The target is a DUF4154 domain-containing protein from the Bacteroidota/Chlorobiota group.

Target sequence: MKKYITLTLIGILFSFVAKAQLGDYKSHTVYVYNFTKYIQWPAAYQSGDFVIAVYGTSPITAQLRNATANKTVGSQKIVVKQYKALANIENPHILFIPNPQSANLAAIKQKLQGKSTLIVTEKNGLAKQGSHINFILRDGKWKIEMNNPLVDASGLKVSSQLSRIAIPVR

Starting minibinder: SSEDDAADVAEIKAIVAGYSPENQKDAQFILDQLNAGMSLDQALDLVERMGSPAAETLKRIARIYDS

Co-folded model of the target and the binder:
């Protein structure tokens, strides 16, 4: 009984630490919300809802919903969607790819070729592999890398304020 | 209290009123991060990264806002 209880407590602590490392999306949520304010999409994307999508399951989905509740981009209501399959992606304004789904970046980029979807990732190296923005932890603070050539090629206009805090890649 | 909040808002407005349009945009950017829930420490890091000519005043605004 004591041996199994001790092992259970150690397993719970390990799971809790792992969830905290994978699930602490406060900074990511603040950044993603501010992308809606400091990036301008082409005219074809300026009607209907403003869609922030998450590919797969992530704690960020609920946090984004909370942060964007009753918020707009101009006249566009912000809506948070989840896509669980590549075939279901419908040209969102922002697509966040959680770390566990990072291997899908190439296929997602091919699906969204020619579209103005801001692709946001959180794994080292992905901004050089074709995400527009990638989260990186540096000196205990979350920072963003930005692939400026890709952002420009996608027709996205980034404010000077956002550009100046981003780490340029390529 | 609401009196302290009103004094903080008035102080921020007075500081920003003398800014160029670009420096006003820099101030608004930092305030937007704080309003969205960014920690003061992270916001001060952004002020440093931004390289604004008004960086010291932007840090003061961030501290007033967070207080």

All structures and binding changes here are computed predictions, unconfirmed by measurement.

## Round 1: D26W/R49K

Should I expect D26W/R49K to boost binding?

Prediction: No, expect a steep decline.

In the starting design, binder D26 hydrogen-bonds to target Q161 and forms a salt bridge with target R164, while binder R49 bonds to the backbone of target I165. Tryptophan removes a charge and lysine shortens the reach, so either could hurt. The variant cannot be placed reliably on the target and is dropped.

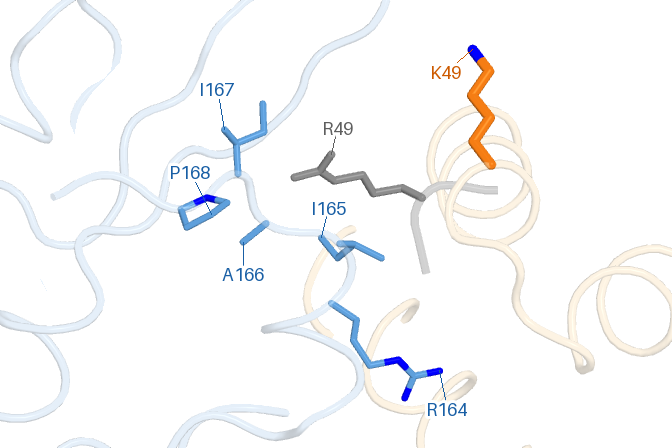
R49K on the earlier pose near target R164, I165 and I167, with the old side chain gray, the new one orange and target residues blue. These views use one predicted model apiece and draw its polar contacts as dashes; the text counts only contacts that most of the models share.

## Round 2: Q28K/F29M/R49L

Will the target be bound less tightly after Q28K/F29M/R49L?

Prediction: Yes, far less tightly.

Binder Q28 only grazes the target, but its neighbor F29 nestles among target Y38, Q161, L162 and I165. Losing that ring, or binder R49's hydrogen bond, may be costly, though the new complex is too uncertain to say. The starting design stays.

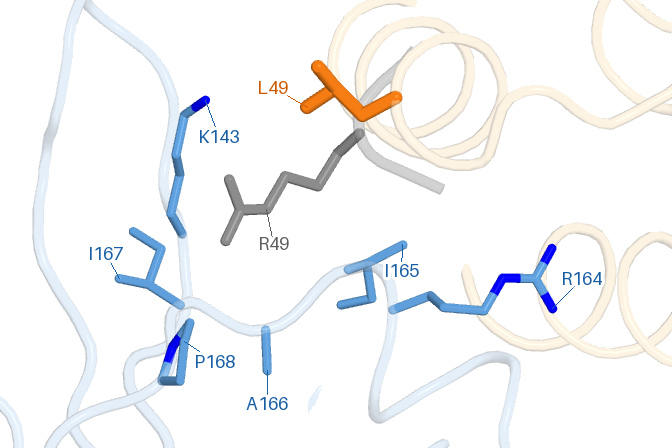
R49L on the earlier pose, near target K143, I165 and I167.

## Round 3: K25H/F29Y

Is binding lower or higher after K25H/F29Y?

Prediction: Much lower.

Binder K25 hardly reaches target Q161. Tyrosine keeps the ring at binder position 29 but adds a hydroxyl, which may be awkward beside target L162 and I165. No dependable pose emerges to check this, and neither substitution is kept.

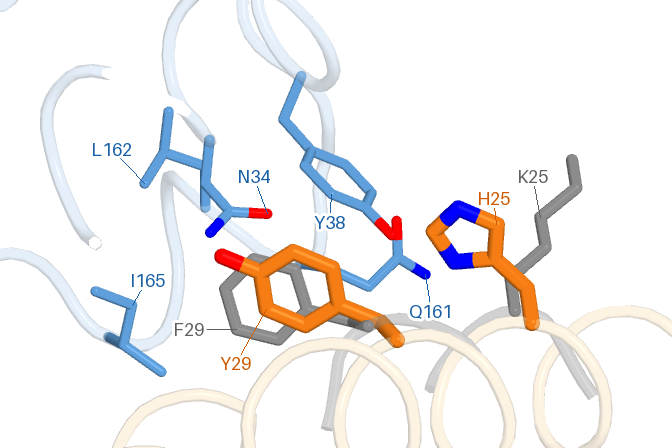
F29Y and K25H on the earlier pose, near target Y38, Q161, L162 and I165.

## Round 4: L46W

Should I expect L46W to leave binding intact, or change it?

Prediction: Change it, much for the worse.

L46, on the binder's third helix, rests against target I165. Tryptophan keeps that contact and adds a hydrogen bond to target Y31, but binder Q33 and R49 lose their packing against target N34 and I167, respectively. The bulky ring probably disturbs its neighbors, and leucine stays.

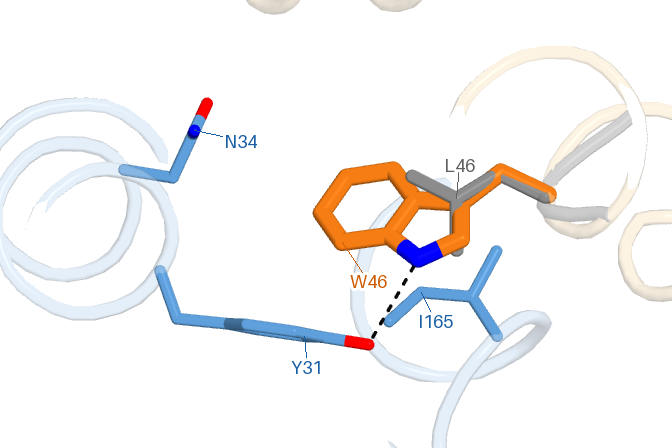
L46W near target Y31, N34 and I165, with the old binder laid onto the new pose.

## Round 5: E22T/F29I

Should I expect E22T/F29I to strengthen binding?

Prediction: No, expect a large drop.

Binder E22 hydrogen-bonds to target S160 and Q161 and pairs with target R164. Threonine is shorter and uncharged, while branched isoleucine is a poor mimic of binder F29's flat ring. Either might explain why this discarded variant finds no clear placement.

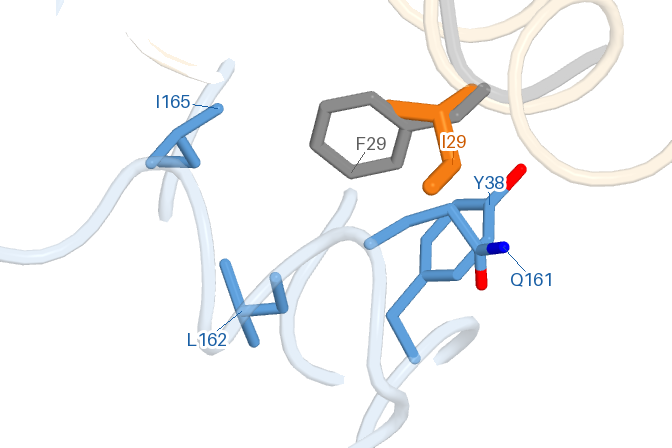
F29I on the earlier pose, among target Y38, Q161, L162 and I165.

## Round 6: A36V/G37F/D41K

Will the target be held less tightly after A36V/G37F/D41K?

Prediction: Yes, much less tightly.

Binder A36 touches target V30 and Y33, just before the loop holding binder G37. Replacing that glycine could strain the turn, and D41K puts a positive charge where the binder had a salt bridge to target K141. The new contacts are unresolved, and nothing carries forward.

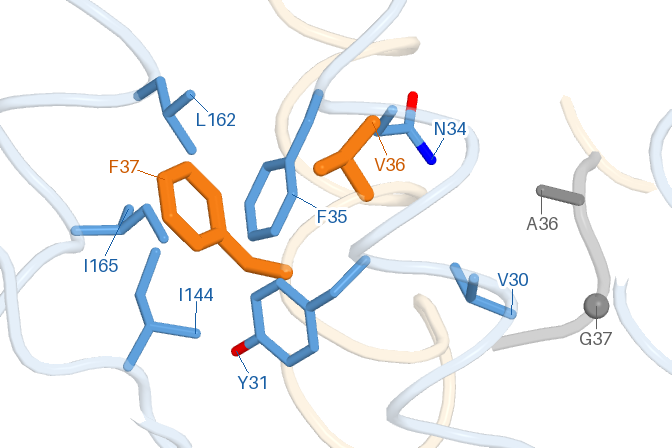
G37F and A36V on the earlier pose, with target residues including V30, Y31 and N34.

## Round 7: Q42I/M50Q/S52H

Is affinity lower or higher after Q42I/M50Q/S52H?

Prediction: Far lower.

Isoleucine cannot make binder Q42's hydrogen bond to the backbone of target W142. Glutamine brings polarity to where binder M50 lies against target Q161, R164 and I165, while binder S52 is peripheral. Without a trustworthy pose the cause stays open, and all three are dropped.

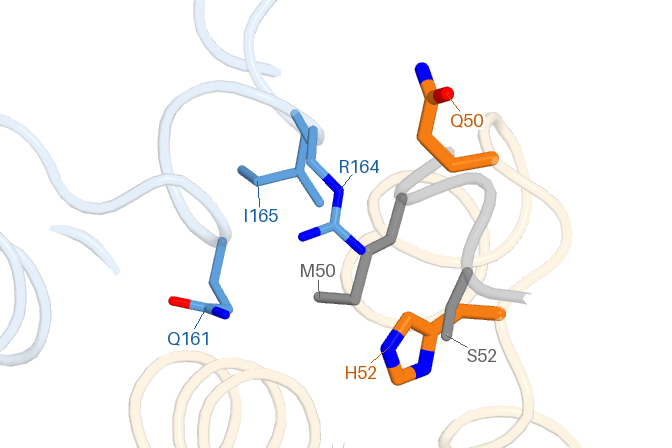
M50Q and S52H on the earlier pose, beside target Q161, R164 and I165.

## Round 8: E22K/D32Q

Should E22K/D32Q leave binding intact, or change it?

Prediction: Change it, sharply for the worse.

Binder E22 and D32 form salt bridges with target R164 and K37, respectively. Reversing one charge and erasing the other plausibly suits this positive surface poorly, although the variant's position is uncertain. The starting design remains the best design so far.

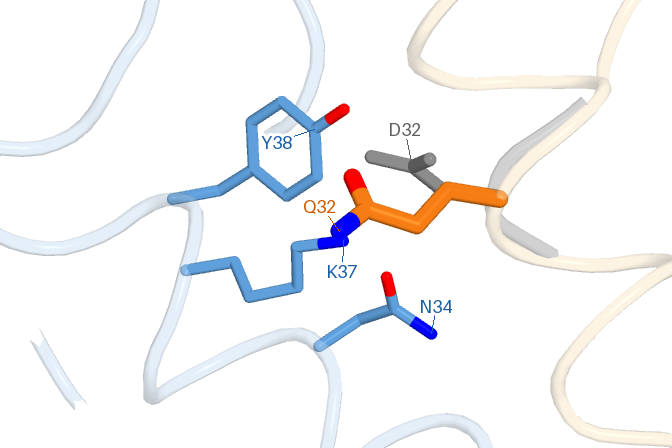
D32Q on the earlier pose, near target N34, K37 and Y38.

## Round 9: A36W/M50L

Should I expect a boost in binding from A36W/M50L?

Prediction: Yes, a boost is likely.

Binder W36 spreads across target Y33, N34, K37 and Y38, although binder D32 loses its salt bridge and some nearby packing goes. Binder L50 retains methionine's contacts with a less flexible side chain. Either could supply the gain, and both carry forward.

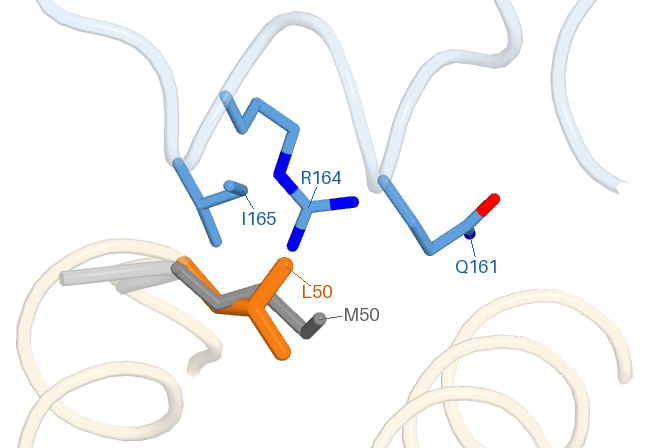
M50L beside target Q161, R164 and I165.

## Round 10: D32L/G37F/D45Q

Will the target be bound less tightly after D32L/G37F/D45Q?

Prediction: Yes, by a wide margin.

The new side chains cannot reproduce binder D32's hydrogen bond to target Y38 or binder D45's salt bridge to target K143. Phenylalanine may also distort the loop where binder G37's backbone bonds to target K26. No credible complex results, and the trio is dropped.

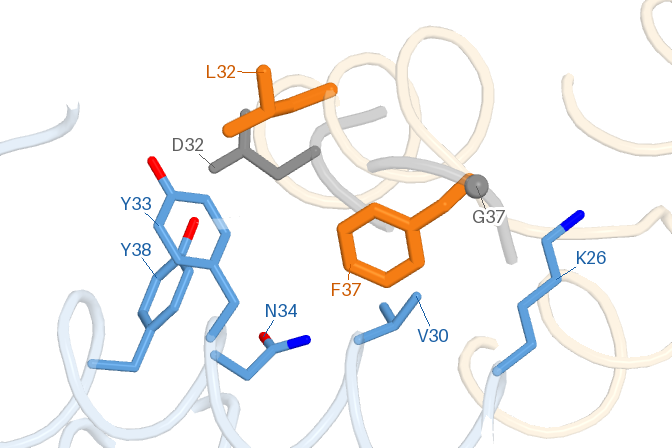
G37F and D32L on the earlier pose, near target K26, V30 and Y38.

## Round 11: Y19L

Is binding lower or higher after Y19L?

Prediction: Higher.

This binder loop position makes no lasting target contact with either side chain. Elsewhere, binder E22 loses its salt bridge and binder F29 its contact with target L162, so the contacts do not explain the gain. Y19L joins the best design so far.

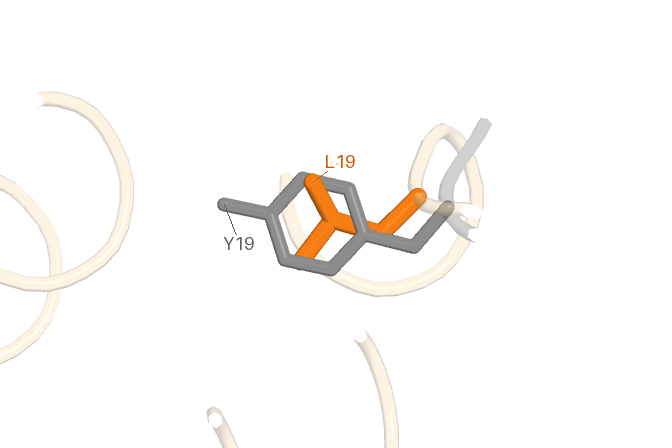
Y19L, with no target residue close enough to draw.

## Round 12: W36S

Should I expect W36S to preserve binding, or change it?

Prediction: Preserve it, more or less.

Serine gives up tryptophan's broad coverage but touches target V30 and hydrogen-bonds to target N34. Binder D32 also regains its salt bridge to target K37. These trades appear to balance, suggesting that bulk is optional here. The best design so far keeps W36.

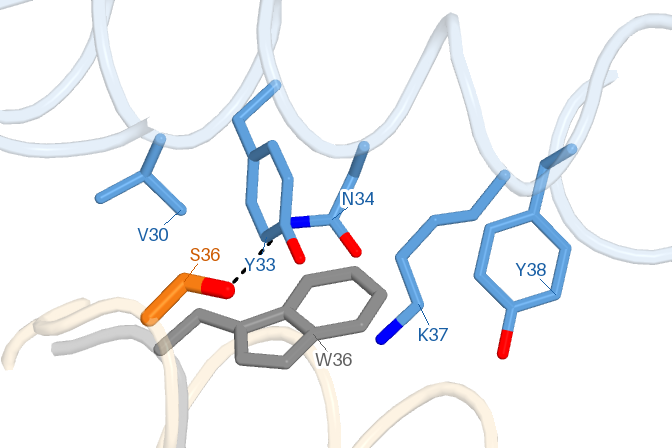
W36S near target V30, Y33, N34, K37 and Y38.

## Round 13: Q42E/R60E

Should I expect Q42E/R60E to boost binding?

Prediction: No, expect essentially no change.

Binder Q42 hydrogen-bonds to target Y31 and the W142 backbone, whereas glutamate bonds to target S27, perhaps a comparable exchange. Binder position 60, on the fourth helix, has no steady target partner either way. The pair is not adopted.

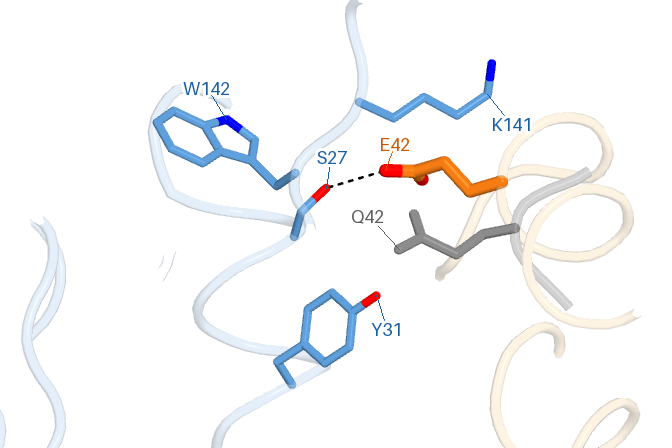
Q42E near target S27, Y31, K141 and W142.

## Round 14: W36A/L50M

Will the target be held less tightly after W36A/L50M?

Prediction: Yes, less tightly.

Undoing round 9 shifts the pose. Binder A36 returns to target V30 and Y33, and binder M50 has the same partners as leucine. Since serine can stand in for W36, leucine may be what matters, but alanine also lacks serine's hydrogen bond, so the cause is not isolated. The reversal is dropped.

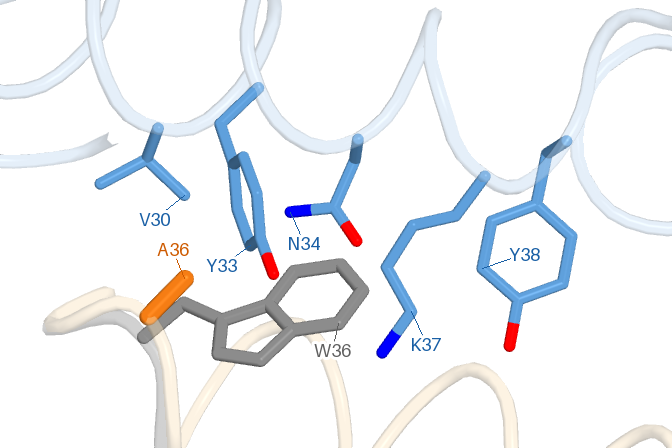
W36A near target V30, Y33, N34, K37 and Y38.

## Round 15: Q33F/W36S/Q42E

Is affinity lower or higher after Q33F/W36S/Q42E?

Prediction: Higher.

Binder Q33's hydrogen bond to target N34 gives way to a ring lying against target V30, Y31 and N34. Binder S36 now bonds to that asparagine, binder E42 bonds to target S27, and binder D32 recovers its salt bridge. Earlier variants with W36S or Q42E change little, so the ring may help, alone or in concert with them, but it is never tested separately. All three are kept.

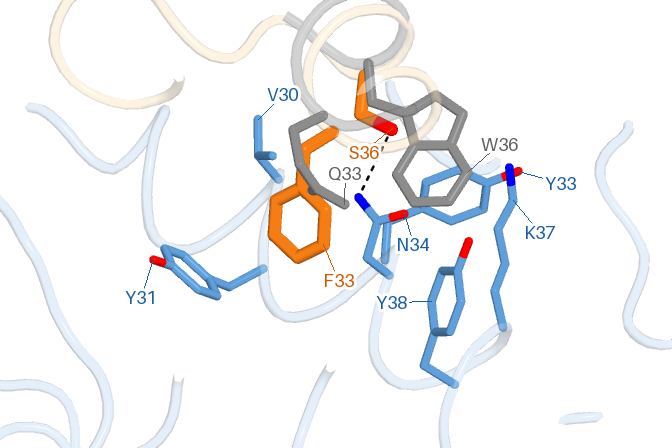
W36S and Q33F near target V30, Y31, Y33 and N34.

## Round 16: F29Y/S52D

Should I expect F29Y/S52D to leave binding intact, or change it?

Prediction: Change it, greatly for the worse.

Binder S52 only brushes target R164, while binder F29 is central to the interface. As in round 3, an ill-fitting hydroxyl is a possible cause, but the second substitution and an unreliable pose leave doubt. Neither is kept.

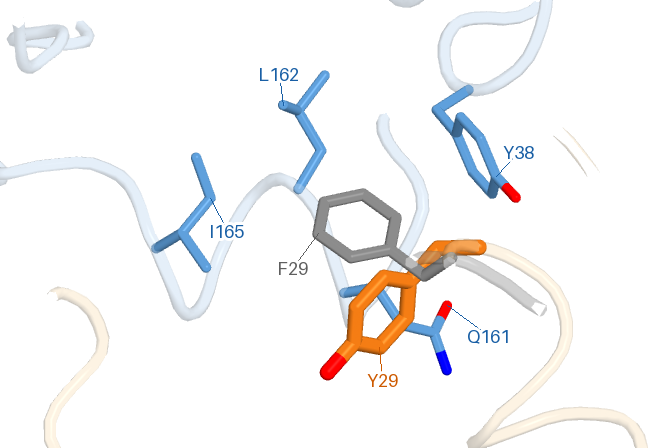
F29Y on the earlier pose, among target Y38, Q161, L162 and I165.

## What this target wants

The best design overall comes from round 15 and carries Y19L/Q33F/A36S/Q42E/M50L. It has a confidently modelled interface and is predicted to bind far better than the start.

Final sequence: SSEDDAADVAEIKAIVAGLSPENQKDAQFILDFLNSGMSLDEALDLVERLGSPAAETLKRIARIYDS

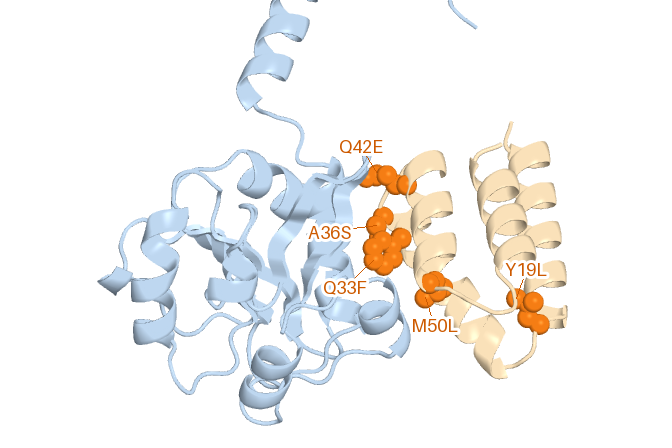
The final complex, with the target pale blue, the binder pale orange and side chains that differ from the start as orange spheres.

The predictions favor a nonpolar center on the binder's second and third helices. Binder F29 sits among target Y38, L162 and I165, binder F33 and the loop residue M38 cover target V30 and Y31, and binder L46 and L50 meet target I165.

Around it, they favor acidic binder D26 and D32 facing target R164 and K37. Binder position 36 accepts a broad tryptophan or a hydrogen-bonding serine, and position 42 a polar glutamine or glutamate. Leucine is preferred at binder position 19, for reasons the contacts do not reveal.

The clearest thing to avoid is tryptophan at binder position 46. Predicted binding also falls steeply in every variant that replaces binder F29, G37 or R49, or removes an interface acid, though those substitutions always come with others.